# Reading a nanobody interface on an HPt domain protein

The target is an HPt domain-containing protein from Rhodobacterales, possibly just one domain of it.

Target sequence: MAPVERPAMNTAQIETLCCDLGPNAAEDVVCRAMEELAQRLCIIQRQASAGPQEDMHKGLKALAAIADQIGLCTLSRVAHDVMTCIEYGDRVAEAATLARLTRTGERSLTELWDISAFSL

Starting nanobody: QVQLVESGGGLVQAGGSLRLSCAASGSIDNPFMTGWYRQAPGKQRELVAAIFKGGIIKYADSVKGRFTLSRDNAKNTVYLQMNSLKPEDTAVYYCNVIDAGNYWGQGTQVTVSS

Computed backbone of the complex, before any changes:
Amino acid sequence: MAPVERPAMNTAQIETLCCDLGPNAAEDVVCRAMEELAQRLCIIQRQASAGPQEDMHKGLKALAAIADQIGLCTLSRVAHDVMTCIEYGDRVAEAATLARLTRTGERSLTELWDISAFSL
Amino acid sequence: QVQLVESGGGLVQAGGSLRLSCAASGSIDNPFMTGWYRQAPGKQRELVAAIFKGGIIKYADSVKGRFTLSRDNAKNTVYLQMNSLKPEDTAVYYCNVIDAGNYWGQGTQVTVSS
């Protein structure tokens, strides 16, 4: 039975936020990150359809940086994979990897919700 | 430009129910996240419930089992059914829709008296 891919998370970064800021402030930081990631995922998808590749690359870089800050390791890696496809001009791989980015994005945000919302 | 209009708030006794509606005017293009936040006086805004692009619905632990989020795509409207309301649920409730834009309603007051 092939395993279903599940985004890797480093929960140590969320735990560090909770220790440093307290659980309420850490939850606010996480919620703001979720909103920004969701928005950027939608912007990137629109840019892939009709926008300049340079704008899409910049957006992917920002998305990966936010994902790294809150421990969404797989989301960051997939964002870099899309950037690599753009850099090589491989449009078939770009389209496939962008689809993976969208799926990974949704799973990453729902997993992040599970860590944040259910533990409060 | 998208405008969100919340309705259904009000004053209710503890144990009662309310149904919040959030109707979107304008075109929303395949939102990644749609949901409800709330903010009580003196507290930070908190995420209450959300539906994600793939249909997954999530709830805050404090409302799970009491609140139900649903969506009517034909009416471009999201609902929050709130049952077994407690005084702690007293807050301004905000609808939020995220696609390439990040849209917020003006909020609707929910007051739960003991």
């Amino acid at each position: 039975m092939a395993p279903v891919e599940r985004p890797a998370m480093n929960t140590a970064q969320i735990e560090t936020l909770c220790c440093d800021l307290g659980p309420n402030a850490a939850e606010d930081v996480v919620c703001r990150a979720m909103e920004e990631l969701a928005q950027r995922l939608c912007i990137i998808q629109r840019q892939a359809s009709a926008g300049p590749q340079e704008d899409m690359h910049k957006g992917l870089k920002a998305l990966a940086a936010i994902a790294d800050q809150i421990g969404l390791c797989t989301l960051s890696r997939v964002a870099h994979d899309v950037m690599t496809c753009i850099e090589y001009g491989d449009r078939v791989a770009e389209a496939a990897t962008l689809a993976r980015l969208t799926r990974t994005g949704e799973r990453s945000l729902t997993e992040l919700w599970d860590i944040s919302a259910f533990s409060l | 430009q998208v405008q969100l209009v919340e309705s259904g708030g009000g004053l209710v006794q503890a144990g009662g129910s309310l149904r919040l509606s959030c109707a979107a005017s304008g075109s929303i293009d395949n939102p990644f996240m749609t949901g409800w936040y709330r903010q009580a006086p003196g507290k930070q805004r908190e995420l209450v419930a959300a539906i994600f692009k793939g249909g997954i619905i999530k709830y805050a632990d404090s409302v799970k089992g009491r609140f139900t989020l649903s969506r009517d795509n034909a009416k471009n409207t999201v609902y929050l059914q709130m049952n077994s309301l407690k005084p702690e649920d007293t807050a301004v409730y905000y609808c939020n829709v995220i696609d390439a834009g990040n849209y917020w309603g003006q909020g609707t007051q929910v007051t739960v008296s003991s």

The nanobody lies across target helices. Its CDR1 residue F32 rests on target A38, L41, C42 and L109, CDR2 covers target E106, L109, T110 and W113, and CDR3 reaches target Q39 and R46. Numbering is sequential along each chain, without an antibody scheme.

All structures and binding changes here come from calculation, not experiment. Every substitution is in the nanobody, and each variant is compared with the template, the best design so far.

## D29E + G55L + G101R

What follows from changing all three CDRs?

Result: Predicted binding is greatly reduced. D29 forms a salt bridge with target R46, which E29 loses despite keeping the charge. L55 and R101, like the glycines they replace, only graze the target.

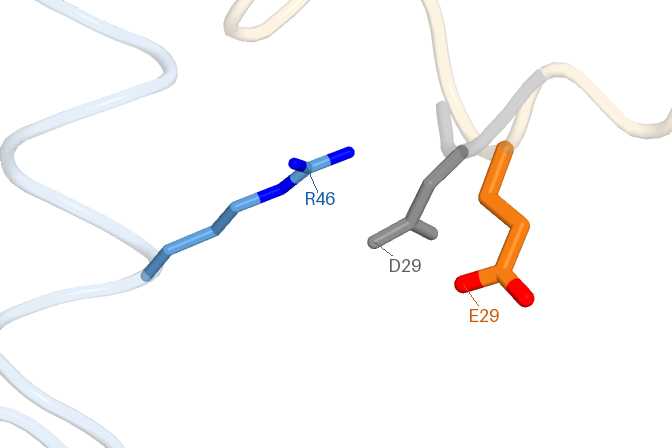
D29E near target R46, with the old side chain gray, the new one orange and target residues blue. Dashes in these pictures mark polar contacts in a single prediction; a bond that most other predictions lack is treated as absent in the text.

## D29Q + F52T + Y59I

How do a neutral CDR1 amide and smaller CDR2 residues fare?

Result: The variant scores far below the template. No reliable pose emerges. Removing both the charge facing target R46 and the F52 ring against target L109 and W113 may contribute.

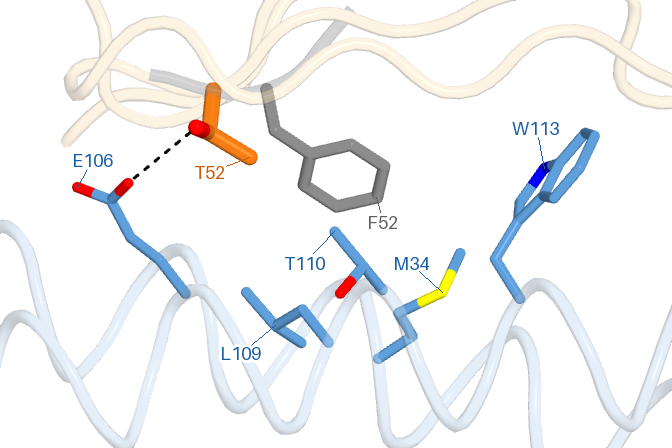
F52T with target M34, E106, L109, T110 and W113.

## D29S + A100L

What about serine in CDR1 and leucine in CDR3?

Result: Predicted binding is essentially unchanged. S29 gives up the salt bridge, while L100 adds target C42 to alanine's contacts with target Q39, I43 and R46. The effects may cancel.

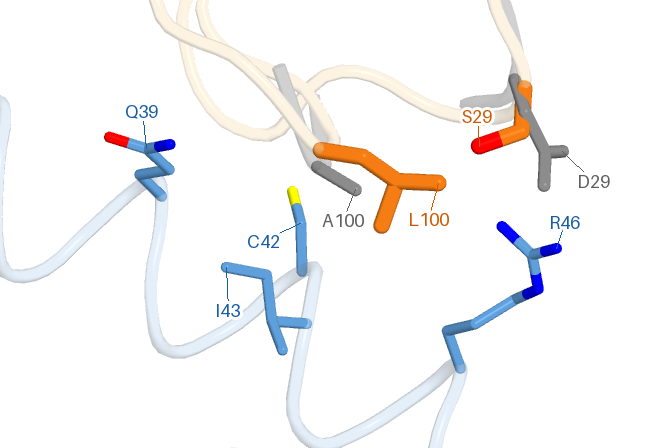
A100L and D29S with target Q39, C42, I43 and R46.

## D29Y + K58H + I98K

How do two new rings and a CDR3 lysine compare?

Result: The variant comes out about level in the prediction. The pose changes, however. H58 meets target L21 instead of T110, W113 and D114, K98 leaves target E35, A38 and Q39, and Y29 finds no lasting partner. This says little about the original site.

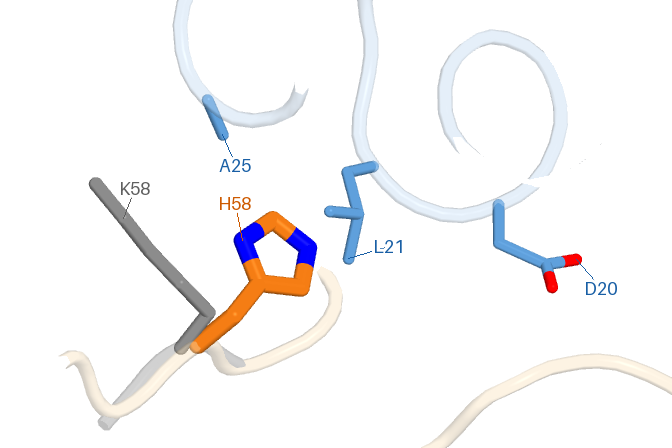
K58H with target D20, L21 and A25, the old binder overlaid on the new pose.

## A50H

What does histidine do at this CDR2 position?

Result: The calculation favors it. Alanine only rests against target W113, whereas histidine also forms a hydrogen bond to it, a plausible source of the gain. Binder M33 and L47 now reach target M34 too. This becomes the template.

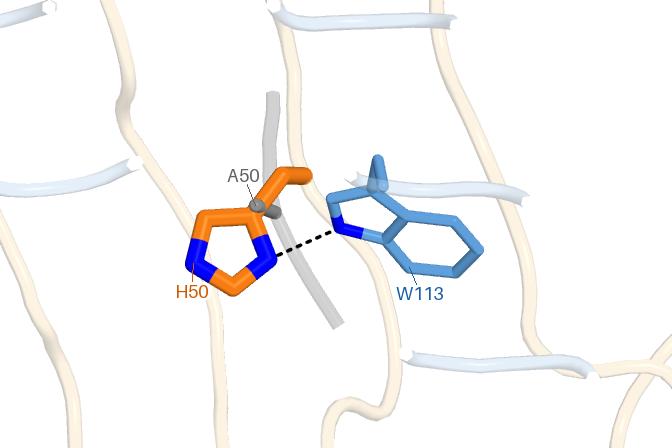
A50H beside target W113.

## D29Y

How does the CDR1 tyrosine fare alone?

Result: It is a much poorer predicted binder. Tyrosine cannot supply aspartate's salt bridge with target R46, and the model settles on no dependable pose.

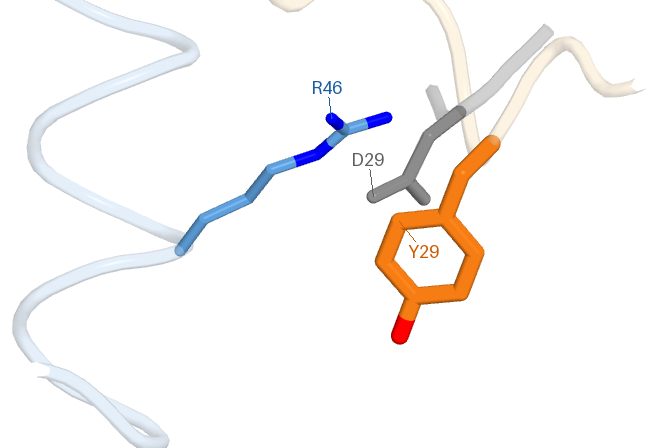
D29Y near target R46.

## D29Y + F32W

And with tryptophan nearby in CDR1?

Result: Predicted binding is improved. W32 keeps phenylalanine's contacts, adds target G105 and Q45, and hydrogen-bonds to the latter. Y29 only brushes target C42 and R46. Since D29Y alone is disfavored, F32W makes the difference, probably by filling the space between helices better. Both substitutions enter the template.

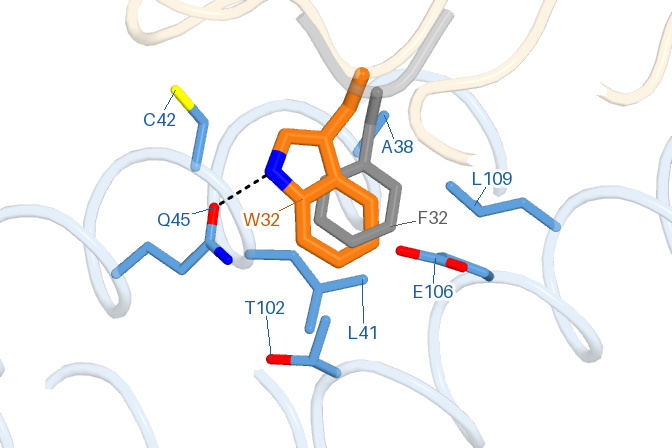
F32W among target A38, L41, C42, Q45, T102, E106 and L109.

## H50A

What happens when position 50 returns to alanine?

Result: The variant falls far behind in the prediction. Contact with target W113 remains, but histidine's hydrogen bond disappears, and framework L47 loses target S116 and A117. Histidine may help seat this whole side.

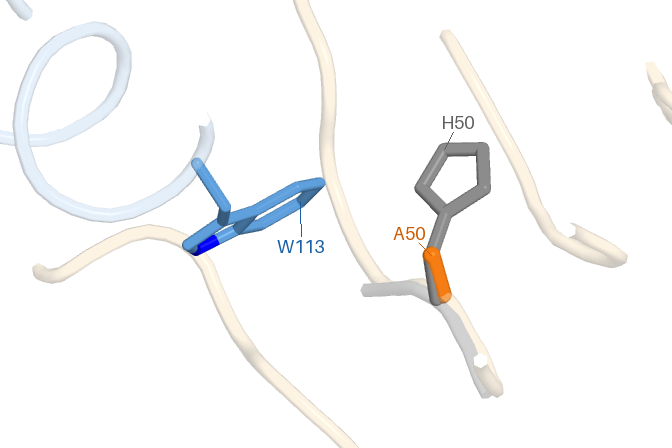
H50A beside target W113.

## A100D + G101Y

How does CDR3 take an acid and an aromatic?

Result: Predicted binding stays about the same. D100 gains a salt bridge with target R46, while Y101 hardly reaches the target. Binder L47 and K58 lose some contacts, perhaps offsetting the new charge pair.

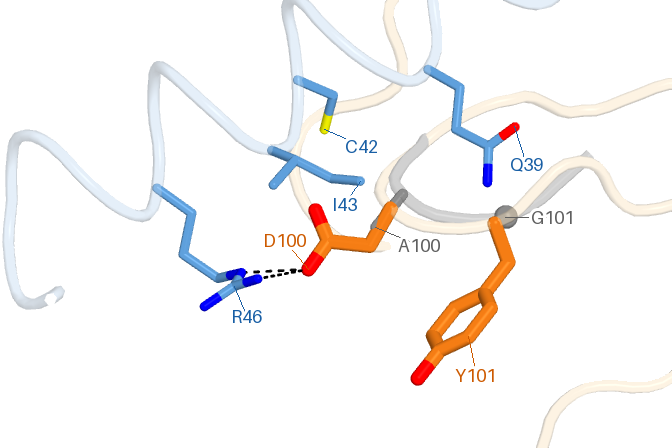
A100D and G101Y with target Q39, C42, I43 and R46.

## A100P + G101N

What about proline and asparagine there?

Result: The pair is disfavored by the calculation. P100 adds contact with target C42, I43 and R46, and N101 stays peripheral. L47 and K58 lose the same contacts as in the previous variant, so those losses alone cannot explain the decline. Altered loop flexibility might.

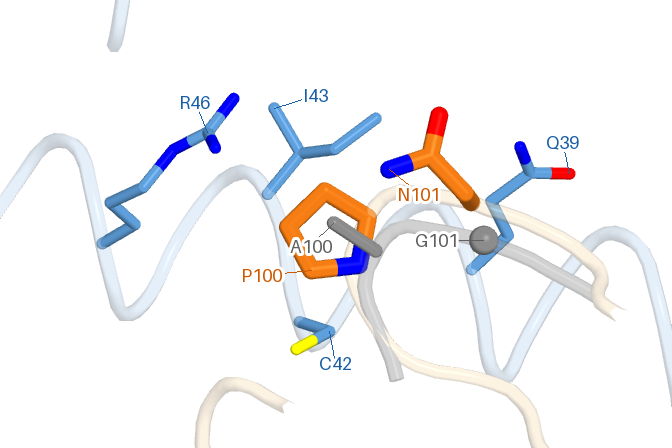
A100P and G101N with target Q39, C42, I43 and R46.

## F52I + K53Y + A100M

How do two CDR2 substitutions combine with a CDR3 methionine?

Result: The variant is a better predicted binder. Y53 keeps lysine's contact with target T102 and adds a hydrogen bond to target Q45. M100 extends over target C42, I43 and R46. I52 retains target L109 but gives up T110 and W113, and binder D99 loses its salt bridge to target R46. None can be credited alone, and all three join the template.

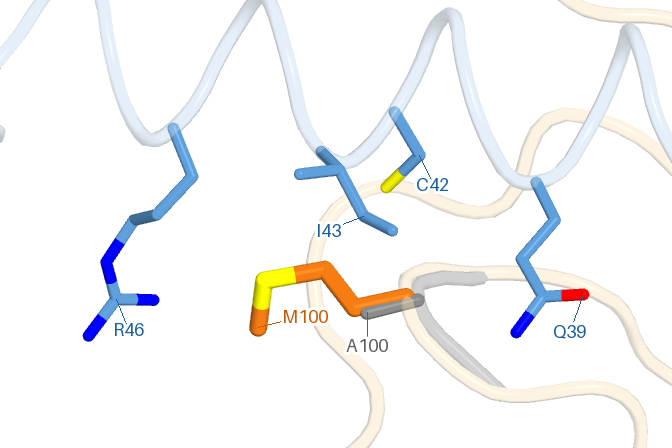
A100M with target Q39, C42, I43 and R46.

## Y29L + I52S

What if these CDR1 and CDR2 side chains shrink?

Result: Predicted binding is sharply reduced. L29 loses the hold that Y29 now has on target C42 and R46. S52 trades nonpolar contact with target L109 for a hydrogen bond to target E106, which may be poor compensation.

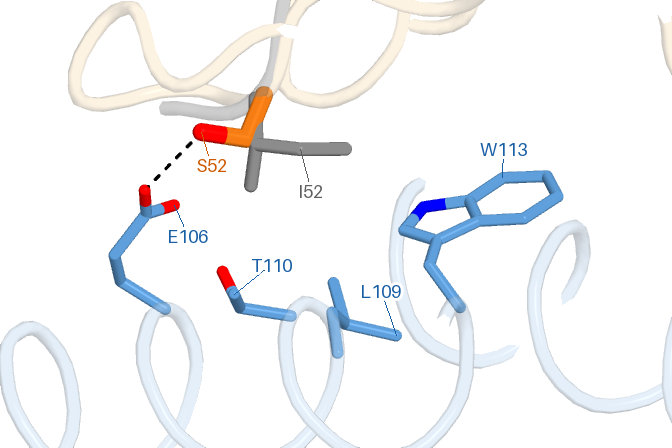
I52S with target E106, L109, T110 and W113.

## H50A + Y53S

How do two small CDR2 residues compare?

Result: The variant scores below the template. A50 lacks the hydrogen bond to target W113, and S53 bonds to target E106 instead of Q45. The earlier result for H50A suggests it could account for the drop.

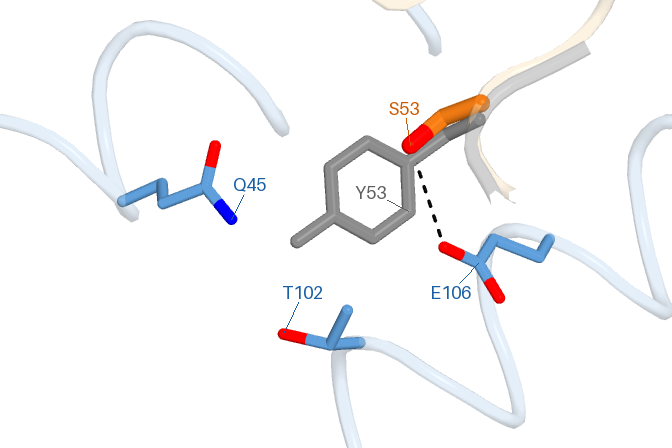
Y53S with target Q45, T102 and E106.

## Y53K + K58Y

What if CDR2's tyrosine and lysine swap places?

Result: The calculation strongly disfavors the swap. K53 pairs with target E106 but leaves Q45 and T102. Y58 still touches target W113 but loses T110 and the salt bridge to D114. The new charge pair apparently cannot replace what is lost.

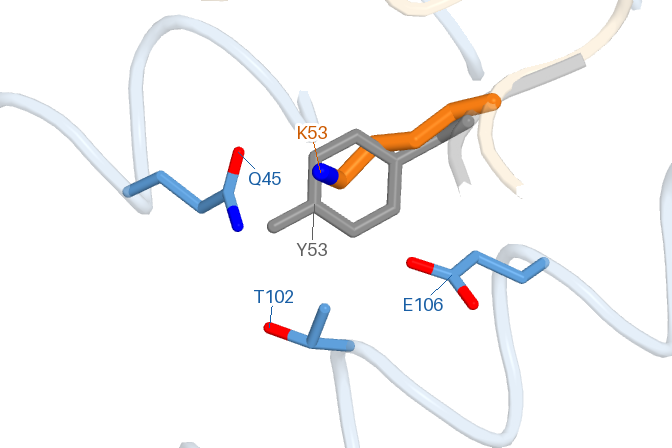
Y53K with target Q45, T102 and E106.

## N30T + M33L + D99F

How do branched CDR1 residues and a CDR3 phenylalanine fare?

Result: The variant is a far poorer predicted binder. In the template, N30 hydrogen-bonds to target Q45, M33 lies against target M34 and A38, and D99 makes only slight contact. The new pose is too uncertain to identify a cause.

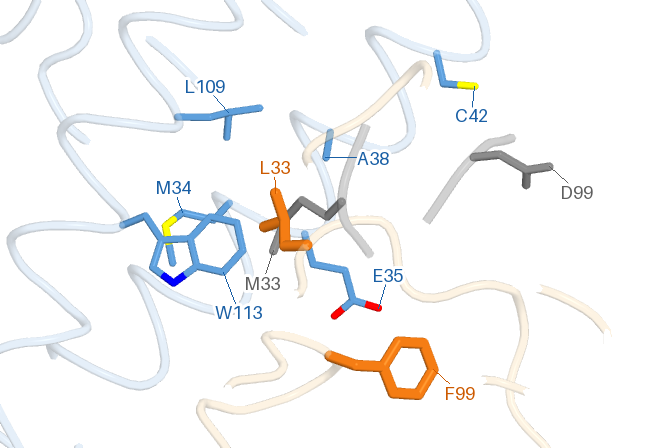
M33L and D99F with target M34, E35, A38, C42, L109 and W113.

## N30D + H50A

What does a CDR1 aspartate do alongside alanine at 50?

Result: This pair comes out well behind in the prediction. Position 30 loses its hydrogen bond to target Q45, and position 50 its bond to target W113. Because H50A is costly alone, the effect of N30D remains unclear.

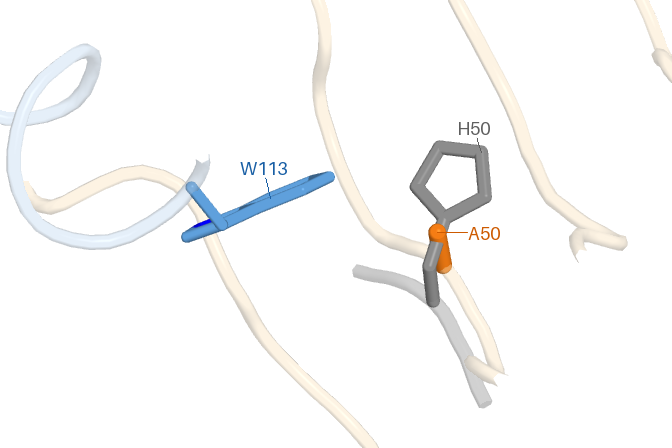
H50A beside target W113.

## Y29M + I98A

What about methionine in CDR1 and alanine in CDR3?

Result: Predicted binding is much reduced. M29 leaves target C42 and R46. A98 touches target W113 instead of E35, A38 and Q39, and H50 loses its hydrogen bond, suggesting that the nanobody has shifted.

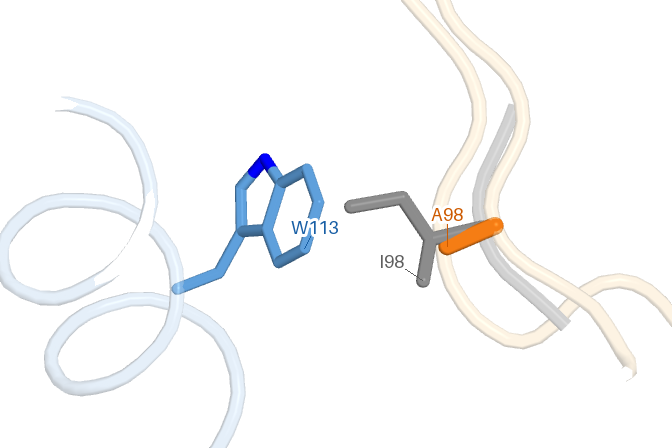
I98A with target W113, the old binder overlaid on the new pose.

## What this target wants from a binder

The best design carries D29Y + F32W + A50H + F52I + K53Y + A100M. It is a far better predicted binder than the start, with a confidently modelled interface.

Final nanobody: QVQLVESGGGLVQAGGSLRLSCAASGSIYNPWMTGWYRQAPGKQRELVAHIIYGGIIKYADSVKGRFTLSRDNAKNTVYLQMNSLKPEDTAVYYCNVIDMGNYWGQGTQVTVSS

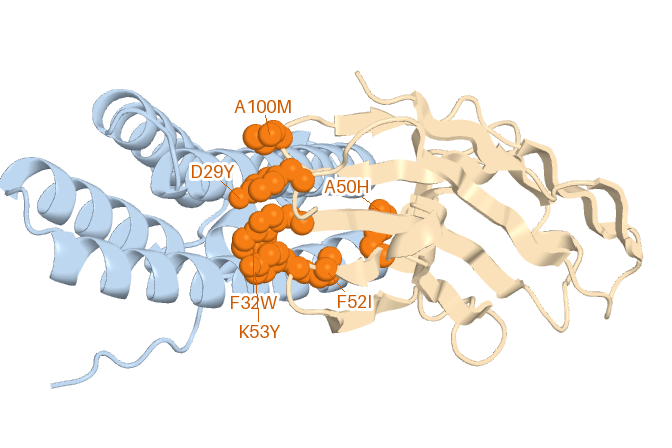
The final complex, with the target pale blue, the binder pale orange and side chains that differ from the start as orange spheres.

The predictions most clearly favor two binder residues: tryptophan at 32, spanning target A38, L41, C42 and L109 while bonding to Q45, and histidine at 50, bonding to target W113.

With evidence only from combined substitutions, they also favor nonpolar side chains at binder 52, 98 and 100, facing target L109, A38 and I43 respectively. Binder N30 and Y53 supply hydrogen bonds to target Q45, and K58 complements target D114. Tyrosine at 29, against target C42 and R46, is favored only alongside W32.

The calculations argue against alanine at 50 and, less directly, against small residues at 52 or 98. Position 101 gains little contact whichever side chain is tried. A new salt bridge or hydrogen bond does not ensure a predicted gain, particularly when existing packing is lost with it.